Walking a nanobody across the surface of an acyl carrier protein

The target is the acyl carrier protein from Arcobacteraceae, possibly a single domain of it: MENVDKRVLKVLKSINSIGNFENSNNFLVDGLVDSLDIIRLITLLETEFEISINALDIVPENFDSINSIIKLINSKN

The binder is a nanobody, a small single-domain antibody fragment, numbered sequentially along the chain shown, and it began as: QVQLQESGGGLVQPGGSLRLSCAASGTISGILVIGWYRQAPGKERELVASIIALGTLEYAESVEGRFTISRDNVKNTLYLQMNSLKPEDTAMYYCRDIWTNSWGQGTQVTVSS

Structure prediction before any mutation:
Amino acid sequence: MENVDKRVLKVLKSINSIGNFENSNNFLVDGLVDSLDIIRLITLLETEFEISINALDIVPENFDSINSIIKLINSKN
Amino acid sequence: QVQLQESGGGLVQPGGSLRLSCAASGTISGILVIGWYRQAPGKERELVASIIALGTLEYAESVEGRFTISRDNVKNTLYLQMNSLKPEDTAMYYCRDIWTNSWGQGTQVTVSS
Repeated sequence: MENVDKRVLKVLKSINSIGNFENSNNFLVDGLVDSLDIIRLITLLETEFEISINALDIVPENFDSINSIIKLINSKN
Repeated sequence: QVQLQESGGGLVQPGGSLRLSCAASGTISGILVIGWYRQAPGKERELVASIIALGTLEYAESVEGRFTISRDNVKNTLYLQMNSLKPEDTAMYYCRDIWTNSWGQGTQVTVSS
């Protein structure tokens, strides 16, 4: 079983292959993803982790870092 | 920043219908997640219906089957069709862009015999 943080990083790199996600404290502030990228990110995370991301989950605080995304994923298990 | 303006509220008898509108100042099809909230007197605001940008619809259990959320990208308008209205649906109804935390000013719905 791959590490959750490595799986999240793989998904992020599929959206922006040159993004320095590992050293970012906030992807949105650092411009690593835009709003269209968030739409794609949601779909990819739902597929990769077999979770359902609901309307109230879709706030910037849940998608602005690898740790934030991991916390969201864990809240769904 | 998108500005939101609700309309279509009013007084209606139990069992009646209303359609609320939420006009957006920007392009509504670009909003990641938008929804309708309501606040009854003495209660907290609650999400009653939402659209996620990919088309997923969500409803609170209390309104499922009676309310329908929809979006008209040509008119830049979000709708809430409310059927089979009950007195407990009486509330101020708000449109919200959830991602940006942007709210409209609200439209009052009163269901009274």

Every structure and every binding outcome described here was computed, not measured in a laboratory.

The first round made one substitution, E58S. After E58S, the binder was predicted to bind more loosely, by a plain margin. Position 58 lies in CDR2, the second of the nanobody's three binding loops. In the starting design, the binder's E58 rested against N54 and A55 of the target, and its side chain formed a hydrogen bond to the backbone of A55. The much shorter S58 kept no steady contact with the target. The likely reason is reach: serine is polar too, but probably too small to replace what glutamate did here. The starting design remained the current lead.

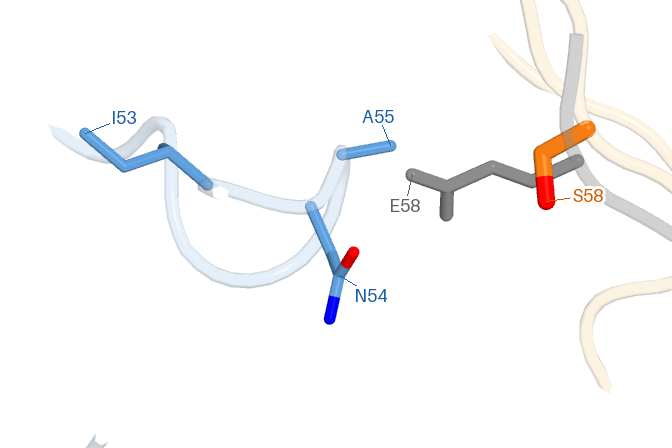
Close-up of E58S, with the old side chain in gray, the new one in orange and the target's I53, N54 and A55 in blue. Here and below, any dashes link polar atoms that lie close in one sampled model; the text goes by what most predictions agree on, which may be fewer bonds.

The second round tried I98Y. The I98Y variant showed much reduced predicted binding to the target. Position 98 is in CDR3, the third binding loop. The binder's I98 only grazed the target's A55, I58 and V59, so little direct contact was at stake. With Y98 the model could no longer place the binder reliably, so no new contacts can be read. Tyrosine is larger than isoleucine and carries a polar hydroxyl, and one or both features may have been poorly tolerated beside these mostly greasy residues. The lead did not change.

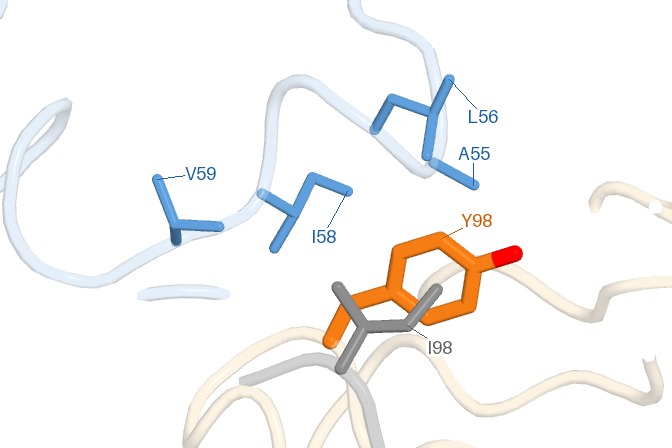
Close-up of I98Y, with the target's A55, L56, I58 and V59.

Next came a paired round, L54Y with W99M. Predicted binding affinity following L54Y and W99M turned out far lower. The binder's L54, in CDR2, leaned on I39 of the target. Its W99, in CDR3, had a much broader role, lying against L28, I38, I58, V59, P60 and F63. Neither new side chain could be placed with any certainty. Methionine is greasy but lacks tryptophan's wide aromatic surface, so losing that surface may have hurt. Because the two changes came together, though, the damage cannot be assigned to either one. The starting design stayed in the lead.

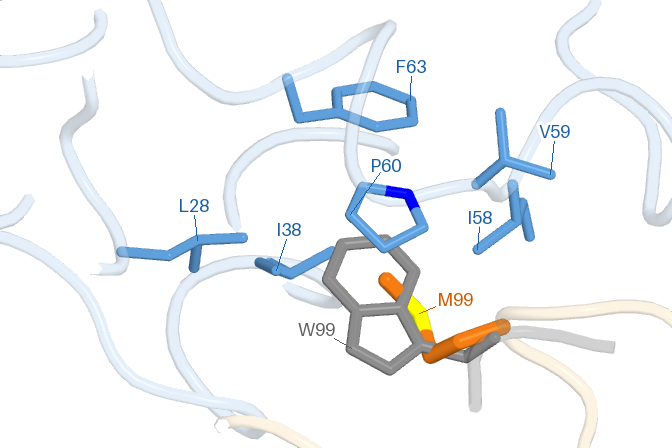
Close-up of W99M, with the target's L28, I38, I58, V59, P60 and F63.

The following round substituted I52F. The predicted outcome of I52F for engagement of the target was a large loss. Position 52 is in CDR2, where the binder's I52 touched N54, A55 and I58 of the target. F52 kept I58 but gave up N54 and A55, and met I39 and I42 instead. Elsewhere, the binder's L32 lost its contact with S35. Phenylalanine is as greasy as isoleucine but larger, so the likeliest problem was size: the ring found greasy neighbors, but apparently at the expense of the original fit. The lead was kept as it was.

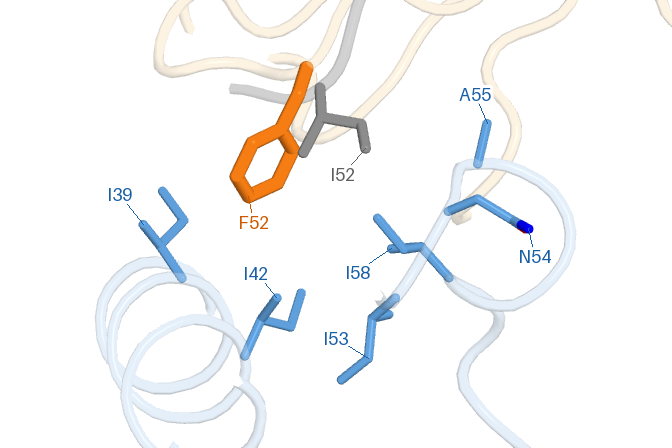
Close-up of I52F, with the target's I39, I42, I53, N54, A55 and I58.

Another round changed V33A. The V33A variant was thought to leave this binder plainly better able to bind the target. Position 33 is in CDR1, the first binding loop, and both the old V33 and the new A33 sat against the target's A55 and I58. The changes were in the surroundings. The binder's I98 now made firm contact with A55, while its E58 lost the hydrogen bond to the A55 backbone. Alanine is the smaller side chain, and the trimming may have let the neighboring loop settle closer. V33A was carried forward, and the design containing it became the current lead.

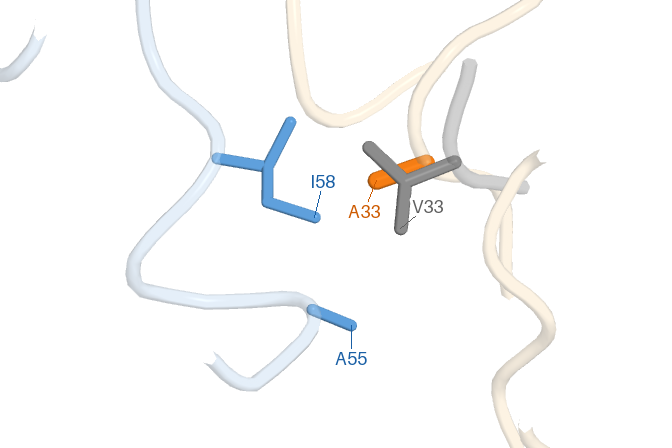
Close-up of V33A, with the target's A55 and I58.

Two substitutions were then made on that lead, G30L and L57I. After G30L and L57I, the binder was predicted to bind more tightly, again by a plain margin. G30, in CDR1, had no side chain to offer and no steady contact with the target; L30 just brushed the target's L36. Position 57, in CDR2, had no steady contact before or after the change. A new greasy side chain at the edge of the interface could have helped, but so slight a touch explains little, and the pair was not separated here. Both substitutions were carried forward into a new lead.

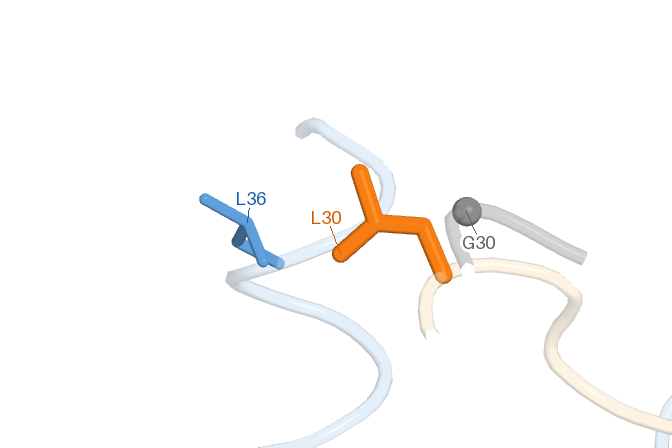
Close-up of G30L, with the target's L36.

The next round tested L32W. The L32W variant showed much reduced predicted binding to the target. The binder's L32, in CDR1, lay against I38 and I39 of the target, two greasy residues on a helix. No dependable placement was found for W32, so its contacts are unknown. Tryptophan is greasy as well, so the character of the side chain was not obviously wrong; its bulk is the more likely difficulty. The current lead kept its leucine.

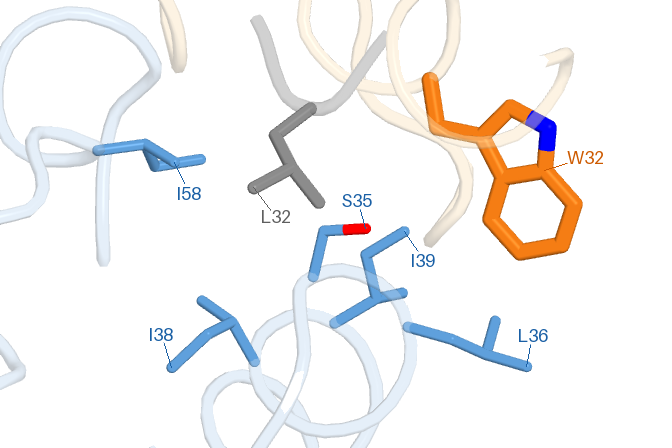
Close-up of L32W, with the target's S35, L36, I38, I39 and I58.

A further round took position 33 back to its original residue, A33V, now in the presence of L30 and I57. Predicted binding affinity following A33V turned out plainly lower. V33 touched the same target residues as A33, namely A55 and I58. Around it, the binder's L30 gained S35 and E58 regained its hydrogen bond to the A55 backbone, but I98 lost A55. This mirrors the earlier V33A round, and in both cases the smaller residue was favored. It also suggests that the E58 hydrogen bond to A55 does not by itself decide the ranking. Alanine stayed in the lead.

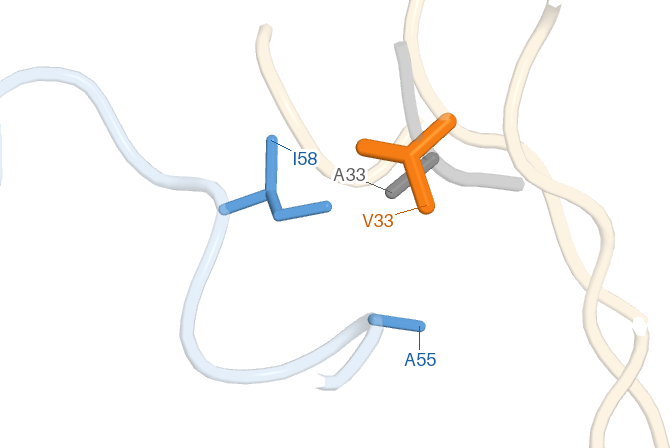
Close-up of A33V, with the target's A55 and I58.

Position 52 was then revisited with I52T. The predicted outcome of I52T for engagement of the target was a plain improvement. T52 met the same two target residues as I52 had in this lead, A55 and I58. Nearby, the binder's L30 now reached I39, L32 added I58, and I98 added L56. Threonine is slightly smaller than isoleucine and carries a hydroxyl, and either feature might have eased the fit; the contacts do not say which. I52T was carried forward, and its design became the current lead.

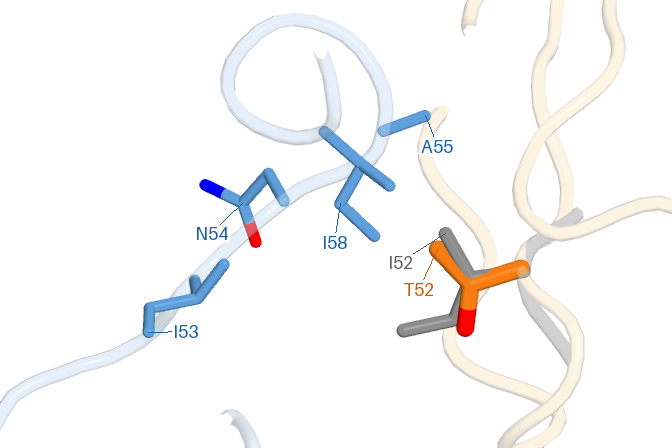
Close-up of I52T, with the target's I53, N54, A55 and I58.

The next pair was L32D with T56I. The L32D and T56I variant was thought to leave this binder far less able to bind the target. In this lead, the binder's L32 was in contact with I38, I39 and I58, all greasy, while T56, in CDR2, lightly touched N54. The model offered no trustworthy position for either new side chain. Aspartate is negatively charged and would be expected to sit badly among isoleucines, which makes it the natural suspect, though the pairing leaves the share of T56I unknown. The lead stood.

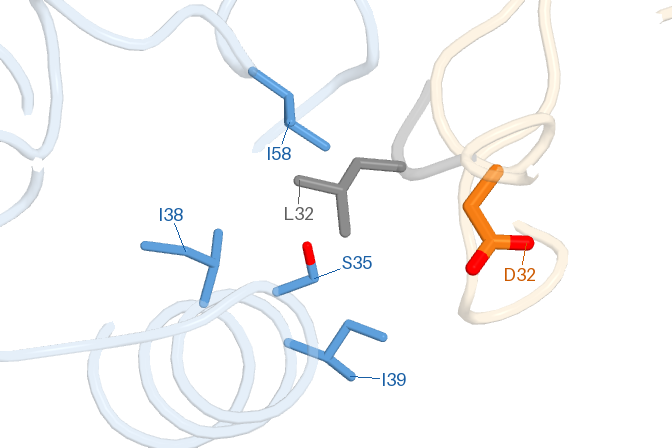
Close-up of L32D, with the variant laid onto the earlier design's pose and the target's S35, I38, I39 and I58 shown.

Another pair followed, L30G and L54D. After L30G and L54D, the binder was predicted to bind more loosely, by a plain margin. The binder's L30 had been against I39 of the target, and G30 lost that contact. L54 had been against I39 and I42, whereas D54 came near E46, a target residue of the same negative charge. Like charges repel, so D54 probably contributed to the loss, as may the missing leucine at 30, but the round cannot divide the blame. Neither change was kept.

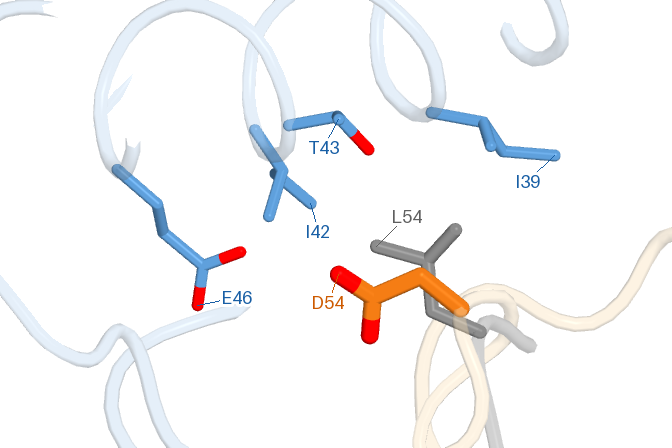
Close-up of L54D, with the target's I39, I42, T43 and E46.

Position 33 came up again with A33H. The A33H variant showed much reduced predicted binding to the target. The side chain of H33 formed hydrogen bonds to the backbone of A55 and I58 and still touched A55. Nearby, the binder's L32 gained S35, T56 gained A55 and E58 gained L56. Against that, L32 lost I58, L47 in the framework lost L56, and A53 in CDR2 lost I39. Histidine is much larger than alanine, and its new hydrogen bonds apparently did not repay the disturbance to the greasy contacts around it. A33 was retained.

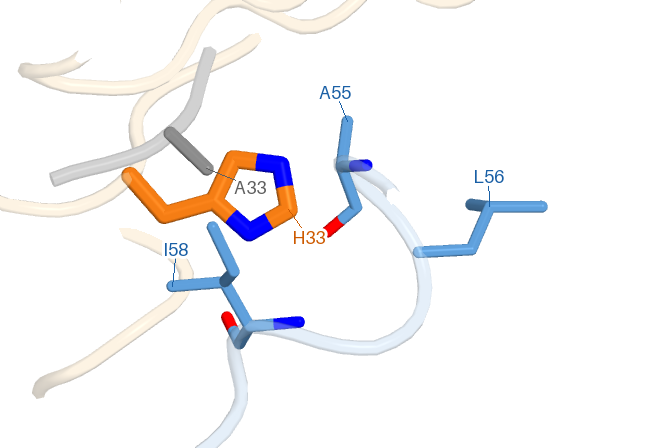
Close-up of A33H, with the target's A55, L56 and I58.

The same position changed once more in a round that joined S29G to A33N. Predicted binding affinity following S29G and A33N turned out far lower. The binder's S29, in CDR1, had only a light touch on S35, and G29 had no steady contact. The side chain of N33 formed hydrogen bonds to the backbone of A55 and I58, and still rested on I58. Meanwhile L32 exchanged I58 for S35, and E58 lost both its hydrogen bond to N54 and its contact with that residue. Asparagine is larger and more polar than alanine, which may explain the disruption, though S29G could have played a part. The lead was unchanged.

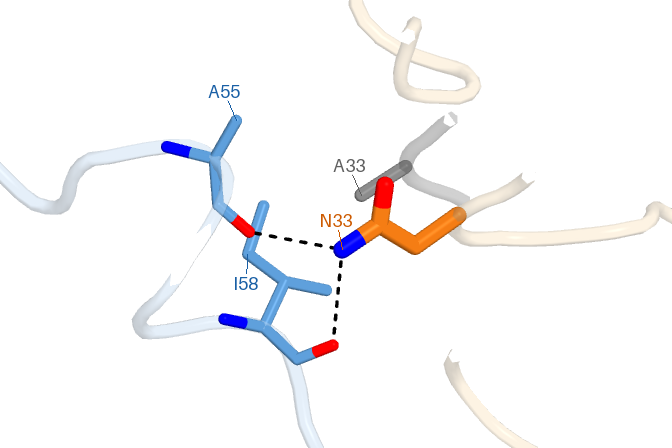
Close-up of A33N, with the target's A55 and I58.

Two CDR2 positions were changed together next, S50R and E58K. The predicted outcome of S50R and E58K for engagement of the target was a large loss. The binder's S50 lightly touched A55, and E58 contacted N54 and was hydrogen-bonded to it. Neither R50 nor K58 could be positioned dependably. One substitution put a long, charged side chain where a small one had been, and the other reversed a charge. Either could plausibly have upset the interface, and this round alone cannot tell them apart. The lead held.

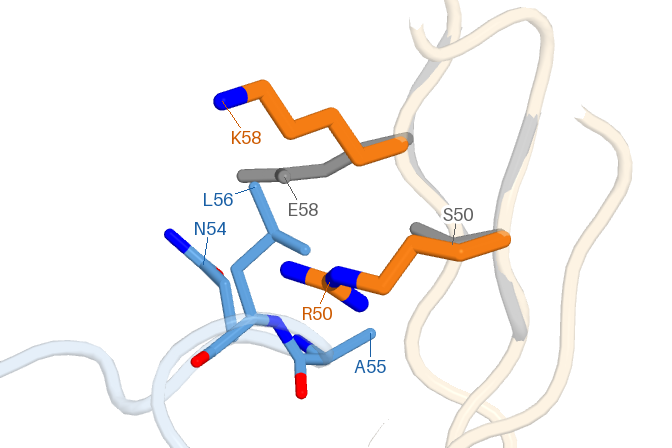
Close-up of S50R and E58K, with the variant laid onto the earlier design's pose and the target's N54, A55 and L56 shown.

Position 50 was then changed alone, S50I. The S50I variant was thought to leave this binder far less able to bind the target. On its own, I50 looked productive, touching A55 and L56 of the target, and E58 gained a hydrogen bond to the A55 backbone. In exchange, the binder's L30 lost I39, A33 lost A55, and E58 lost its hydrogen bond to N54. Isoleucine is bulkier than serine, and it probably claimed its contacts by displacing its neighbors. Serine stayed.

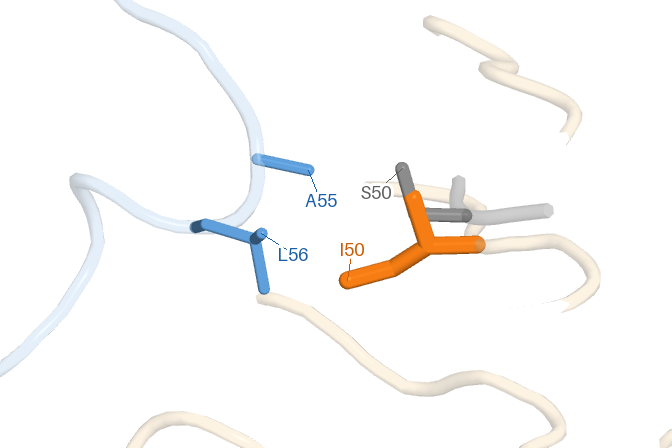
Close-up of S50I, with the target's A55 and L56.

Position 54 returned alone as L54I. After L54I, the binder was predicted to bind about as before. L54 rested on I39 and I42 of the target, while I54 made only light contact with those two and with T43 and E46. The looser contacts might have suggested a loss, and they do not explain why none was predicted. The two side chains are equally greasy and the same size, which may be why the exchange mattered so little. With no gain to carry forward, the lead kept leucine.

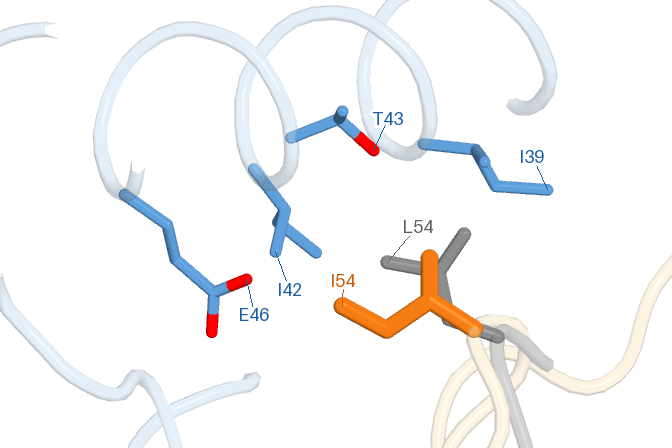
Close-up of L54I, with the target's I39, I42, T43 and E46.

The next round placed an aromatic ring at position 52 of the current lead, T52F. The T52F variant showed much reduced predicted binding to the target. T52 had been in contact with A55 and I58, and F52 could not be placed with confidence. Phenylalanine is considerably larger than threonine, and the same residue had fared badly when it replaced isoleucine here, so bulk is again the likely obstacle. T52 remained.

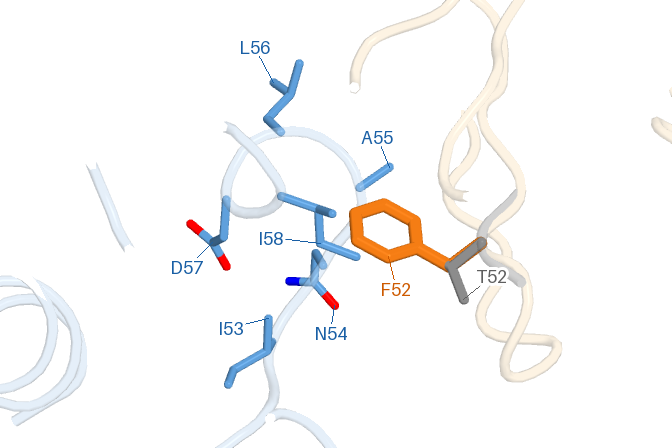
Close-up of T52F, with the variant laid onto the earlier design's pose and the target's I53, N54, A55, L56, D57 and I58 shown.

Position 33 was also tried with a long, greasy side chain, A33M. Predicted binding affinity following A33M turned out far lower. A33 sat against A55 and I58, and the model gave no reliable arrangement for M33. Methionine is not polar, so polarity cannot be the objection this time; length and bulk are the better inference. The lead kept its alanine.

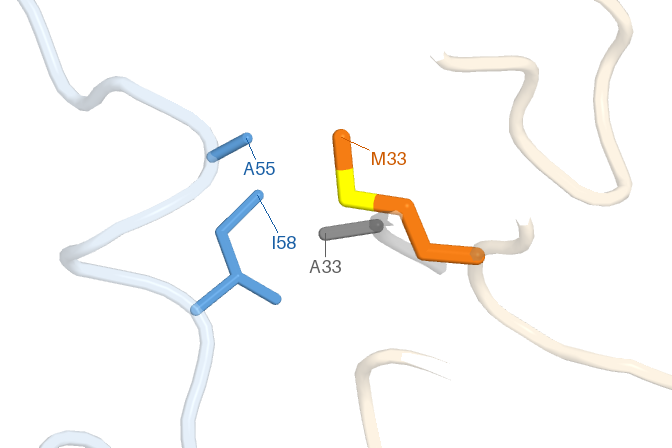
Close-up of A33M, with the target's A55 and I58.

One more round altered neighboring CDR3 positions, I98W and W99F. The predicted outcome of I98W and W99F for engagement of the target was a large loss. In the lead, the binder's I98 contacted A55 and L56, and W99 covered L28, I38, I58, V59, P60 and F63. Neither replacement had a dependable placement. The pair enlarged one side chain and shrank the other, so both the added bulk at 98 and the reduced aromatic surface at 99 are possible causes, and they cannot be separated.

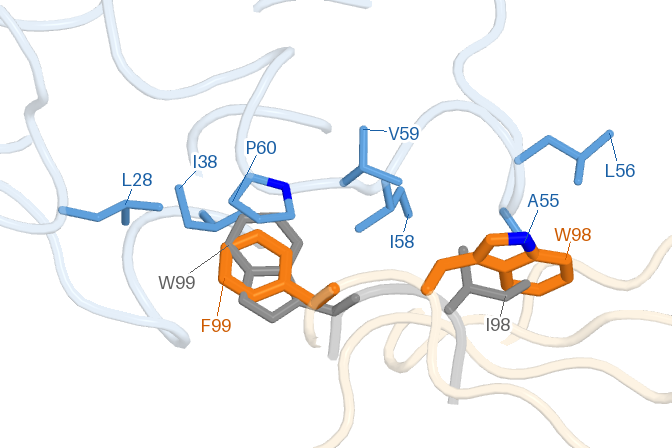
Close-up of I98W and W99F, with the target's L28, I38, A55, L56, I58, V59 and P60.

The best design overall was therefore the one carrying V33A, G30L, L57I and I52T, predicted to bind far better than the starting design: QVQLQESGGGLVQPGGSLRLSCAASGTISLILAIGWYRQAPGKERELVASITALGTIEYAESVEGRFTISRDNVKNTLYLQMNSLKPEDTAMYYCRDIWTNSWGQGTQVTVSS

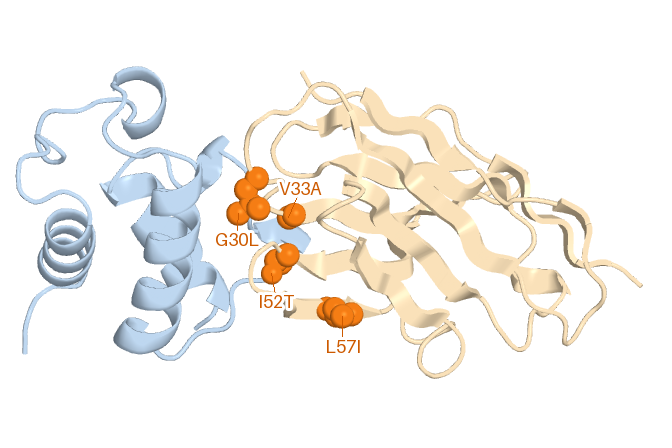
The whole final complex, with the target in pale blue, the binder in pale orange and the side chains that differ from the start as orange spheres.

Taken together, the predictions favor a binder that covers this target's greasy patch with side chains of carefully matched size. W99 has the widest reach, across L28, I38, I58, V59, P60 and F63, and the predictions favor keeping its large aromatic surface, although both replacements were tested alongside another change. L32 suits I38, I39 and I58 as a medium-sized greasy residue: tryptophan alone was strongly disfavored, and so was aspartate, though in a pair. At position 54, leucine and isoleucine were predicted to serve about equally well beside I39 and I42, while a negative charge near E46 looks unwise.

Close to A55 and I58, the predictions favor restraint. Position 33 wants alanine, since valine, histidine and methionine were each predicted to do worse alone, as was asparagine in a pair, even where new hydrogen bonds formed. Position 52 favors threonine over isoleucine and rejects phenylalanine. Position 50 should stay small, and I98 seems best left as a modest greasy residue. E58 is worth keeping for its polar contact with N54 or A55, since serine weakened the predicted binding. L30 probably helps near I39, but it was only ever changed with a partner. L47 and A53 also touch the target, at L56 and I39, but were never varied. The broadest caution is that a new contact or hydrogen bond is no gain if the side chain making it pushes its neighbors out of place.